# Mutating a minibinder against an Acetobacter ABM domain-containing protein

The target was an ABM domain-containing protein from Acetobacter.

Target sequence: MSEEITVVAFLKAKPGAEEKVAQAMVACIKPSRAESTNSQYVPNRDLDDPQTFVFVERWASRKALHDHMETSHFKTLAAELNTLLDAPIQLHILQPLPGA

Starting binder sequence: QYVSPEKLASMKFIGELFSEASDKYGGSIFEELRVQVFVNFDKISKESKIKISRILIDLLENDATKKDIQEAYKEIMNIIKSQ

Predicted starting complex, target first:
């Protein structure tokens, strides 16, 4: 029924909006990790491209991800990002390979 | 059966439609679309939000093909872009 998933989300900040994107992503850490189905929630800055940020997440199931998207902290993050991004978010919903 | 325009345009209802579509058809396309719609939610007009809901309802009420789903993806992205 439900299997643990890894989520990778790529965000591209507009030039000059990089710190605002970083701050919005960081503000979402504590409430997201407080969700009982979350086992990893890590926003990252790309080492080479200052406009690129990446969420690396782990959720108990696909349903857990959908529930996360209903939370007030997710909706707050989405609203803050509304004017800050230079491209559509790229989202990957992944099944870890055995042994990972 | 009747769904009010306010409900059709609500973030909650649209989110539920995306979840149902993901359950029915699989793949990450509906999670991706949900993120794009939600990130842009405040700039999408009420009429466009209703249109997005109706696109998703149509997919859920019919046996949509992969081509139908890709066309819905493009249509929803075009709606967002036009705002």
């Amino acid at each position: 029924m439900s299997e643990e998933i890894t989520v990778v989300a790529f965000l591209k900040a507009k030039p000059g909006a990089e710190e605002k994107v970083a701050q919005a992503m960081v503000a979402c850490i504590k409430p997201s990790r407080a969700e009982s189905t979350n086992s990893q929630y890590v926003p990252n800055r790309d080492l080479d491209d200052p406009q690129t940020f990446v969420f690396v997440e782990r959720w108990a199931s696909r349903k857990a991800l959908h529930d996360h998207m209903e939370t007030s902290h997710f909706k707050t993050l989405a609203a803050e990002l509304n004017t800050l991004l230079d491209a559509p978010i790229q989202l990957h919903i992944l099944q870890p390979l055995p042994g990972a | 059966q009747y769904v009010s325009p306010e409900k059709l345009a609500s973030m909650k209802f649209i989110g539920e439609l995306f979840s149902e579509a993901s359950d029915k058809y699989g793949g990450s396309i509906f999670e991706e679309l949900r993120v794009q719609v939600f990130v842009n939610f405040d700039k999408i007009s009420k009429e466009s939000k209703i249109k997005i809901s109706r696109i998703l309802i149509d997919l859920l009420e019919n046996d949509a093909t992969k081509k139908d789903i890709q066309e819905a993806y493009k249509e929803i992205m075009n709606i967002i872009k036009s705002q």

All structures and binding effects here were computed, and only experiments could confirm them.

## Trial 1: E31D, E32Q, V39F and E47K

With E31D, E32Q, V39F and E47K, the design was about as good a predicted binder as the start, which remained the incumbent. The binder's shorter Asp31 gave up a salt bridge to target Arg62 and a hydrogen bond to His66, touching Met69 instead. Its Phe39 reached beyond valine's partners to target Phe74, Leu77 and Ile89, and its Gln32 hydrogen-bonded to the target's Leu91 backbone. Gains and losses may have cancelled.

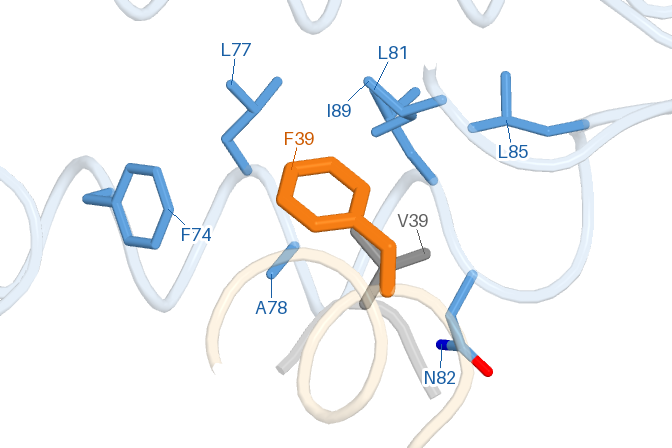
V39F near target Phe74, Leu77, Ala78 and Leu81, with the old side chain gray, the new one orange and target residues blue. The close-ups each come from a single predicted structure, whose polar contacts are dashed; the description keeps to bonds found in a majority of the models.

## Trial 2: M11Y, E16Y, Q36L and F38I

Combining M11Y, E16Y, Q36L and F38I gave a poorer predicted binder that could not be placed reliably. In the incumbent, Gln36 hydrogen-bonded to the backbone of target Ile89, which a leucine side chain cannot do. That loss may have contributed, but no mutation was tested separately.

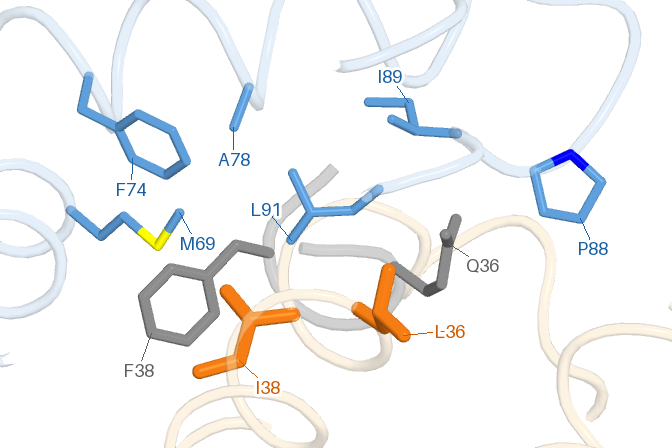
Q36L and F38I, with target Phe74, Pro88 and Ile89.

## Trial 3: G27K, R34Y, Q36D and V39W

A far poorer predicted binder came from G27K, R34Y, Q36D and V39W. Its position on the target was uncertain. Binder Val39 had rested against target Ala78 and Leu81, where tryptophan may have been too bulky, though the other mutations also altered interface residues.

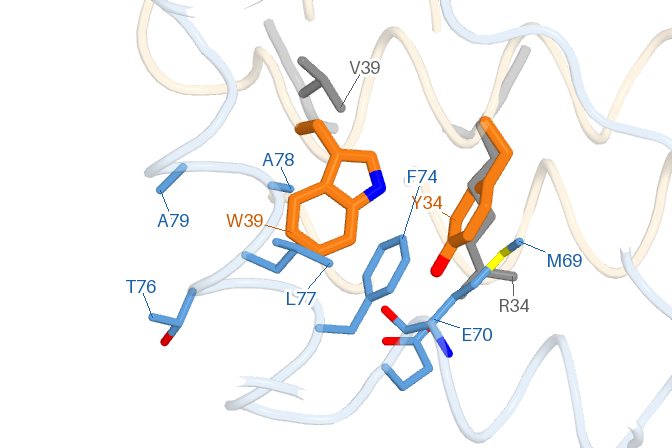
V39W and R34Y overlaid on the incumbent's pose, near target Met69, Glu70, Phe74 and Ala78.

## Trial 4: S28L, Q36W, F38W and M77Y

The mutations S28L, Q36W, F38W and M77Y made a much poorer predicted binder, without a dependable pose. The original side chains had lain against target Ile93, Pro88, Ile89 and Phe74. Every replacement was larger, so crowding was a plausible cause.

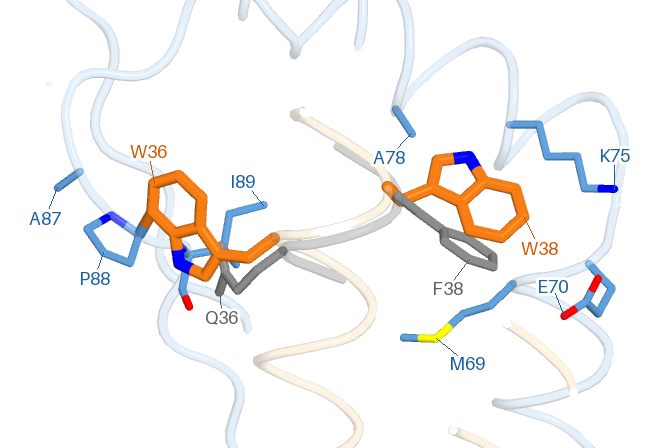
F38W and Q36W, with target Met69, Lys75, Pro88 and Ile89.

## Trial 5: S22L and R34Y

Together, S22L and R34Y yielded a far poorer predicted binder. No trustworthy complex emerged, but tyrosine could not have kept binder Arg34's salt bridge to target Glu70. Leucine also added hydrophobic bulk where binder Ser22 had grazed the target's polar Arg62 and His66. Either mutation could have been responsible.

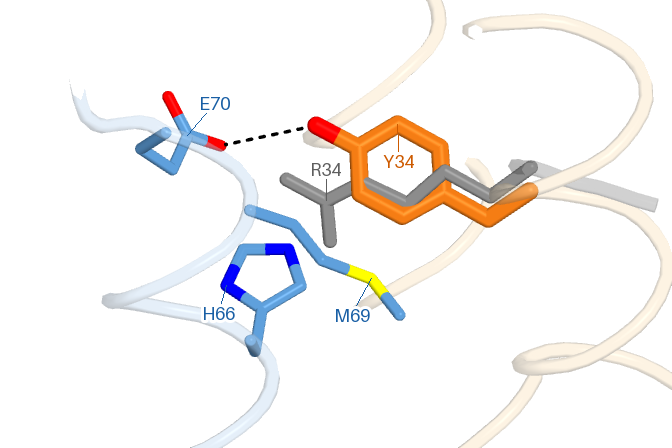
R34Y beside target His66, Met69 and Glu70.

## Trial 6: G15H, S19V, S22D and Q36Y

The variant carrying G15H, S19V, S22D and Q36Y was a much poorer predicted binder. Valine removed the hydroxyl of binder Ser19, which had hydrogen-bonded to target His66, and histidine added a ring where binder Gly15 had skirted target Glu70. With the pose unresolved, these remained only possible causes.

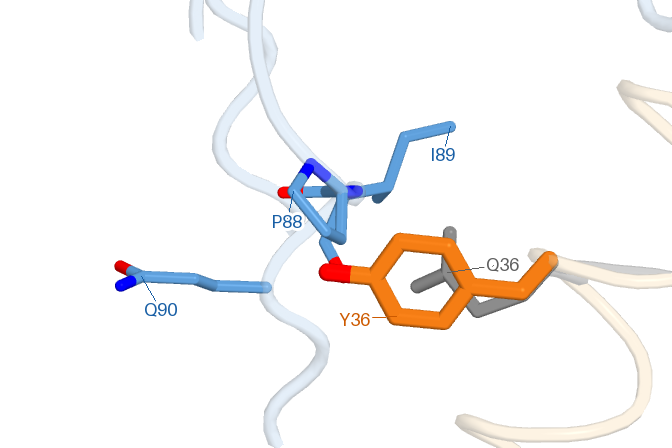
Q36Y superimposed on the incumbent's pose, beside target Pro88, Ile89 and Gln90.

## Trial 7: S19A, E31R, V35A and Q36S

Introducing S19A, E31R, V35A and Q36S produced a far poorer predicted binder with no reliable placement. Binder Glu31 had paired with target Arg62, so reversing its charge probably introduced repulsion. Trimming binder Val35 may also have weakened hydrophobic contact with target Met69 and Ile89.

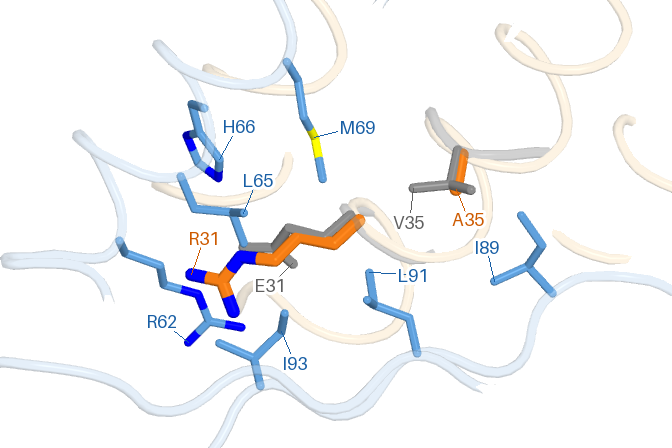
E31R and V35A laid onto the incumbent's pose, with target Arg62, His66, Met69 and Ile89.

## Trial 8: R34M

On its own, R34M made a far better predicted binder, which became the incumbent. Arg34, on the binder's third helix, had touched target Met69, formed a salt bridge with Glu70 and hydrogen-bonded to the His66 backbone. Methionine kept only the Met69 contact, a natural match for a flexible, nonpolar side chain.

Elsewhere, binder Ser22 gained a hydrogen bond to target Arg62, and binder Glu32 gained one to the target's Leu91 backbone. The benefit may therefore have come partly from how the surrounding interface settled.

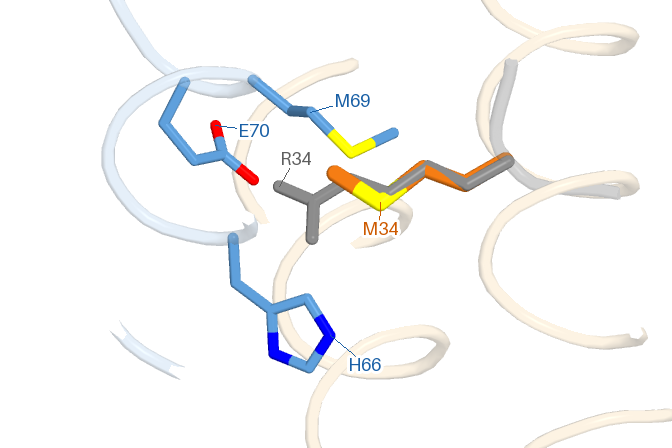
R34M with target His66, Met69 and Glu70.

## Trial 9: V39F

Tested alone, V39F gave a much poorer predicted binder. The ring kept valine's contacts with target Ala78 and Leu81 and added Phe74, Leu77, Leu85 and Ile89. However, the binder lost the hydrogen bonds from its residue 39 backbone to target Asn82 and from its Glu32 to target Leu91. Extra bulk may have displaced these partners. In trial 1, where Gln32 bonded to Leu91, the accompanying mutations may have masked such a cost.

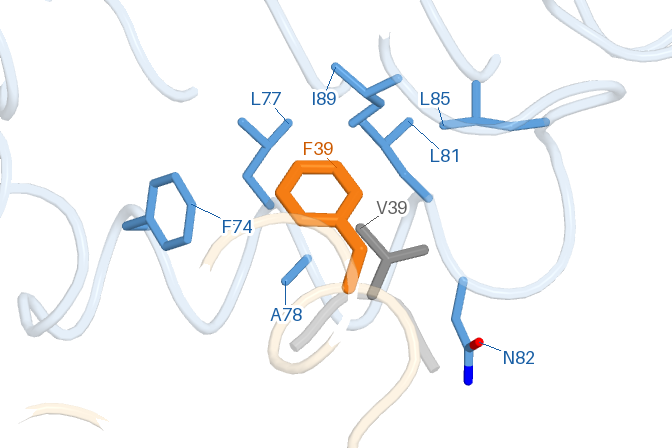
V39F among target Phe74, Ala78, Leu81, Asn82 and Ile89.

## Trial 10: E32P and F38D

The pair E32P and F38D resulted in a far poorer predicted binder. Binder Asp38 traded contact with target Phe74 for a salt bridge to Lys75, but binder Pro32 lost the hydrogen bond to target Leu91, and the pose shifted. Proline lacks the backbone NH that helices rely on and may have distorted the third helix.

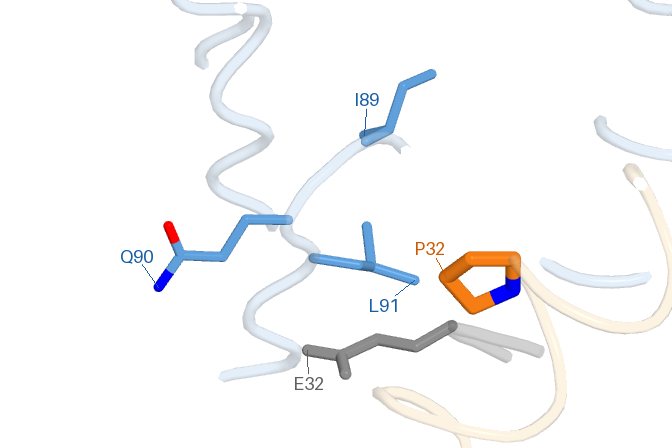
E32P next to target Ile89, Gln90 and Leu91.

## Trial 11: M34E

M34E left the design a much poorer predicted binder. The new glutamate still touched target Met69 and hydrogen-bonded to His66, but binder Glu31 lost its hold on that histidine, and binder Glu32 lost its bond to target Leu91. Competition for His66, or negative charge near target Glu70, could have explained the decline.

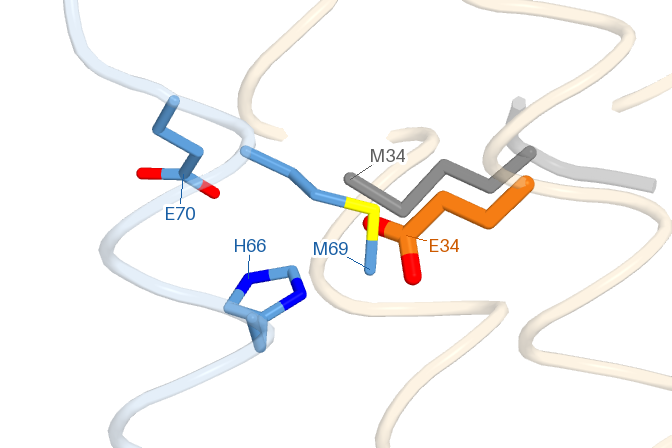
M34E alongside target His66, Met69 and Glu70.

## Trial 12: K12R and F38G

With K12R and F38G, the design was a far poorer predicted binder whose pose was uncertain. Binder Lys12 had only brushed target Glu70, and arginine preserved its charge. Glycine was the likelier cause, since it removed the ring that met target Phe74 and tends to destabilize helices.

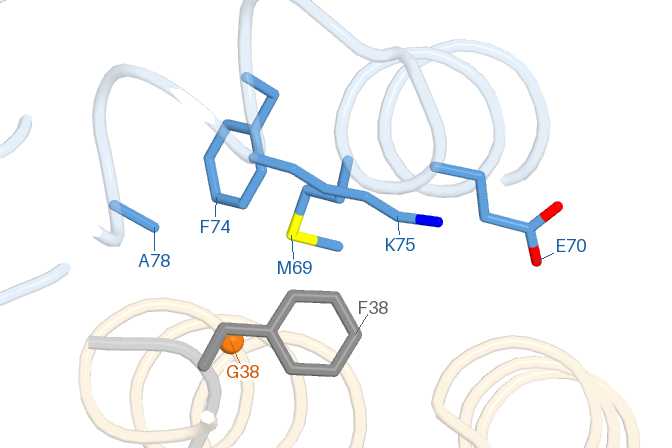
F38G near target Phe74, Lys75 and Ala78.

## Trial 13: E32L

The single mutation E32L made a poorer predicted binder. Binder Glu32 had leaned against target Leu91 and hydrogen-bonded to its backbone, whereas leucine only grazed it and Ile89. The bond from binder Ser22 to target Arg62 also disappeared. Despite its hydrophobic side chains, this target strand apparently favored a polar partner for its backbone.

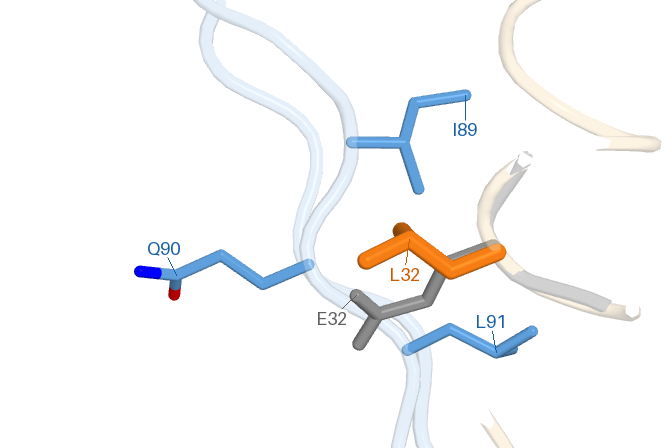
E32L with target Ile89, Gln90 and Leu91.

## Trial 14: M11G and S28A

A much poorer predicted binder followed from M11G and S28A. Binder Met11 had lain against target Lys75, and binder Ser28 against target Ile93; their smaller replacements hardly reached the target. Lost packing, perhaps with glycine loosening the second helix, offered a likely explanation.

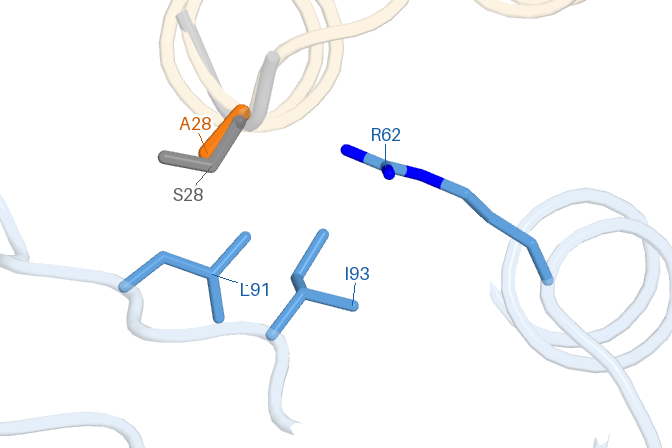
S28A near target Arg62, Leu91 and Ile93.

## Trial 15: Q36N and R54K

Q36N and R54K produced a far better predicted binder, and both were carried forward. Binder Asn36 kept glutamine's contact with target Pro88 and its hydrogen bond to the Ile89 backbone, while also nestling against Ile89. Binder Ser28, Glu32 and Val35 gained contacts with target His92, Gln90 and Phe74, respectively.

The shorter amide may have let the third helix sit closer. Binder residue 54 made no lasting target contact in either form, although its contribution was not tested separately.

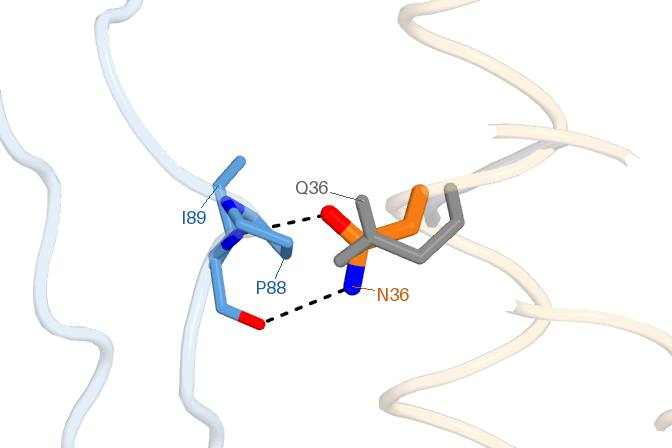
Q36N beside target Pro88 and Ile89.

## Trial 16: S22Y, G27D, V39Y and K43S

The set S22Y, G27D, V39Y and K43S gave a far poorer predicted binder. Both tyrosines touched more of the target, but binder residues 27 and 39 lost their backbone hydrogen bonds to target Arg62 and Asn82, respectively. Binder Ser28 also lost contact with target His92 and Ile93. As in trial 9, added bulk may have disturbed the wider fit.

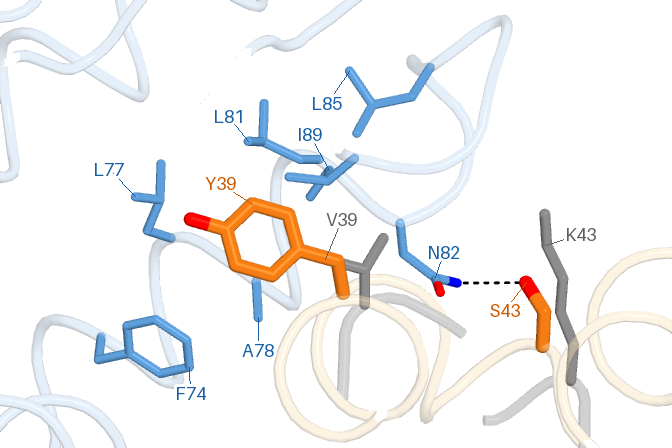
V39Y and K43S, with target Phe74, Ala78, Leu81 and Asn82.

## Trial 17: G27Y, M34R, F38D and E71K

Together, G27Y, M34R, F38D and E71K made a better predicted binder, the new incumbent. The binder's restored Arg34 regained its salt bridge with target Glu70. Its Tyr27 kept the backbone hydrogen bond to target Arg62, and its Gly26 added another. Binder Asp38 still touched target Phe74, while binder Lys71 had no stable partner on the target.

Because methionine had been strongly favored in trial 8, arginine either suited these new neighbors or was compensated by them. The contacts did not settle which.

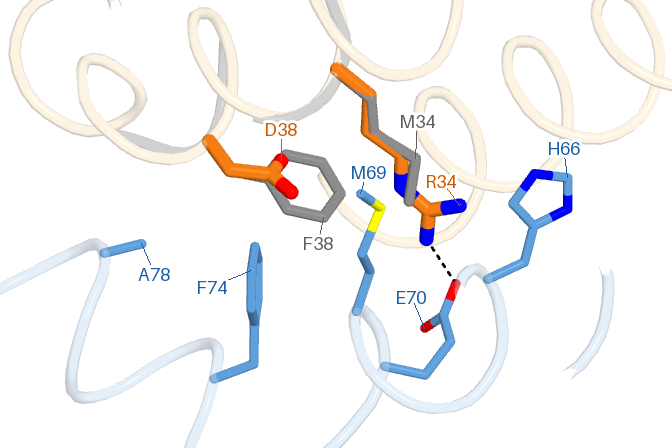
M34R and F38D, with target Met69, Glu70 and Phe74.

## Trial 18: E31D and D38G

Adding E31D and D38G yielded a poorer predicted binder. Binder Asp31 kept its polar bonds to target Arg62 and His66 but no longer lay against the histidine, to which binder Ser19 also lost its hydrogen bond. Binder Gly38 gave up contact with target Phe74. Either shortening could have accounted for the decline.

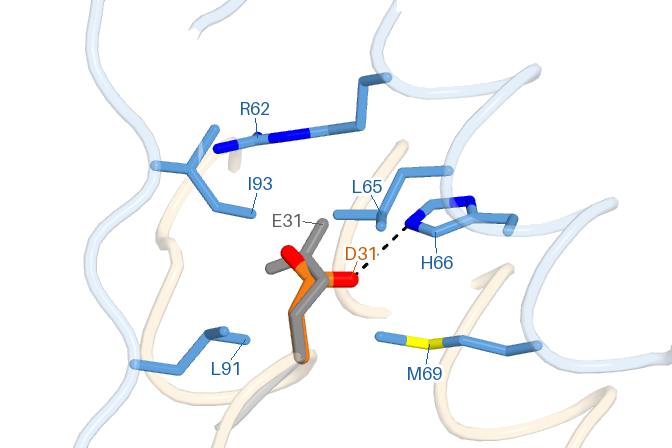
E31D among target Arg62, His66 and Ile93.

## The final design

The design from trial 17 was the best overall, a far better predicted binder than the start, with a confidently modelled interface. It carried G27Y, Q36N, F38D, R54K and E71K, with position 34 back at arginine.

Final sequence: QYVSPEKLASMKFIGELFSEASDKYGYSIFEELRVNVDVNFDKISKESKIKISKILIDLLENDATKKDIQKAYKEIMNIIKSQ

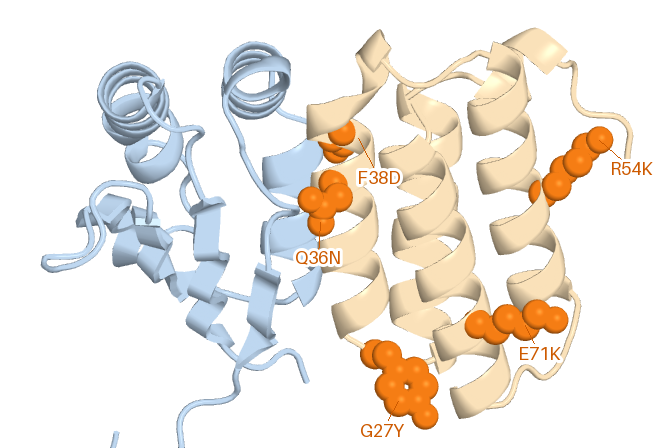
The final complex, with the target pale blue, the binder pale orange and side chains that differ from the start as orange spheres.

## What this target wants from a binder

The predictions favored an interface carried by the binder's third helix, with polar side chains meeting polar groups on the target. Binder Glu31 engaged target Arg62 and His66, supported by binder Ser19, Ser22 and the loop backbone at positions 26 and 27. Binder Glu32 and the short amide of Asn36 bonded to the target backbone at Leu91 and Ile89, and binder Lys43 to that at Asn82.

For packing, the favored designs kept compact valines at binder positions 35 and 39, facing target Ile89, Ala78 and Leu81, along with binder Met11 and Ser28. Binder position 34 suited a long, flexible side chain against target Met69, methionine or arginine depending on context. Binder position 38 accepted phenylalanine or, in the final combination, aspartate against target Phe74.

The clearest changes to avoid, each tested alone, were leucine at binder position 32, glutamate at 34 and phenylalanine at 39. Combined mutations also argued, less directly, against glycine or proline substitutions in the contacting helices, positive charge at 31 and large rings at 34 or 36. Overall, the predictions favored a close fit that preserved hydrogen bonds to the target's Ile89 and Leu91 backbone over added bulk.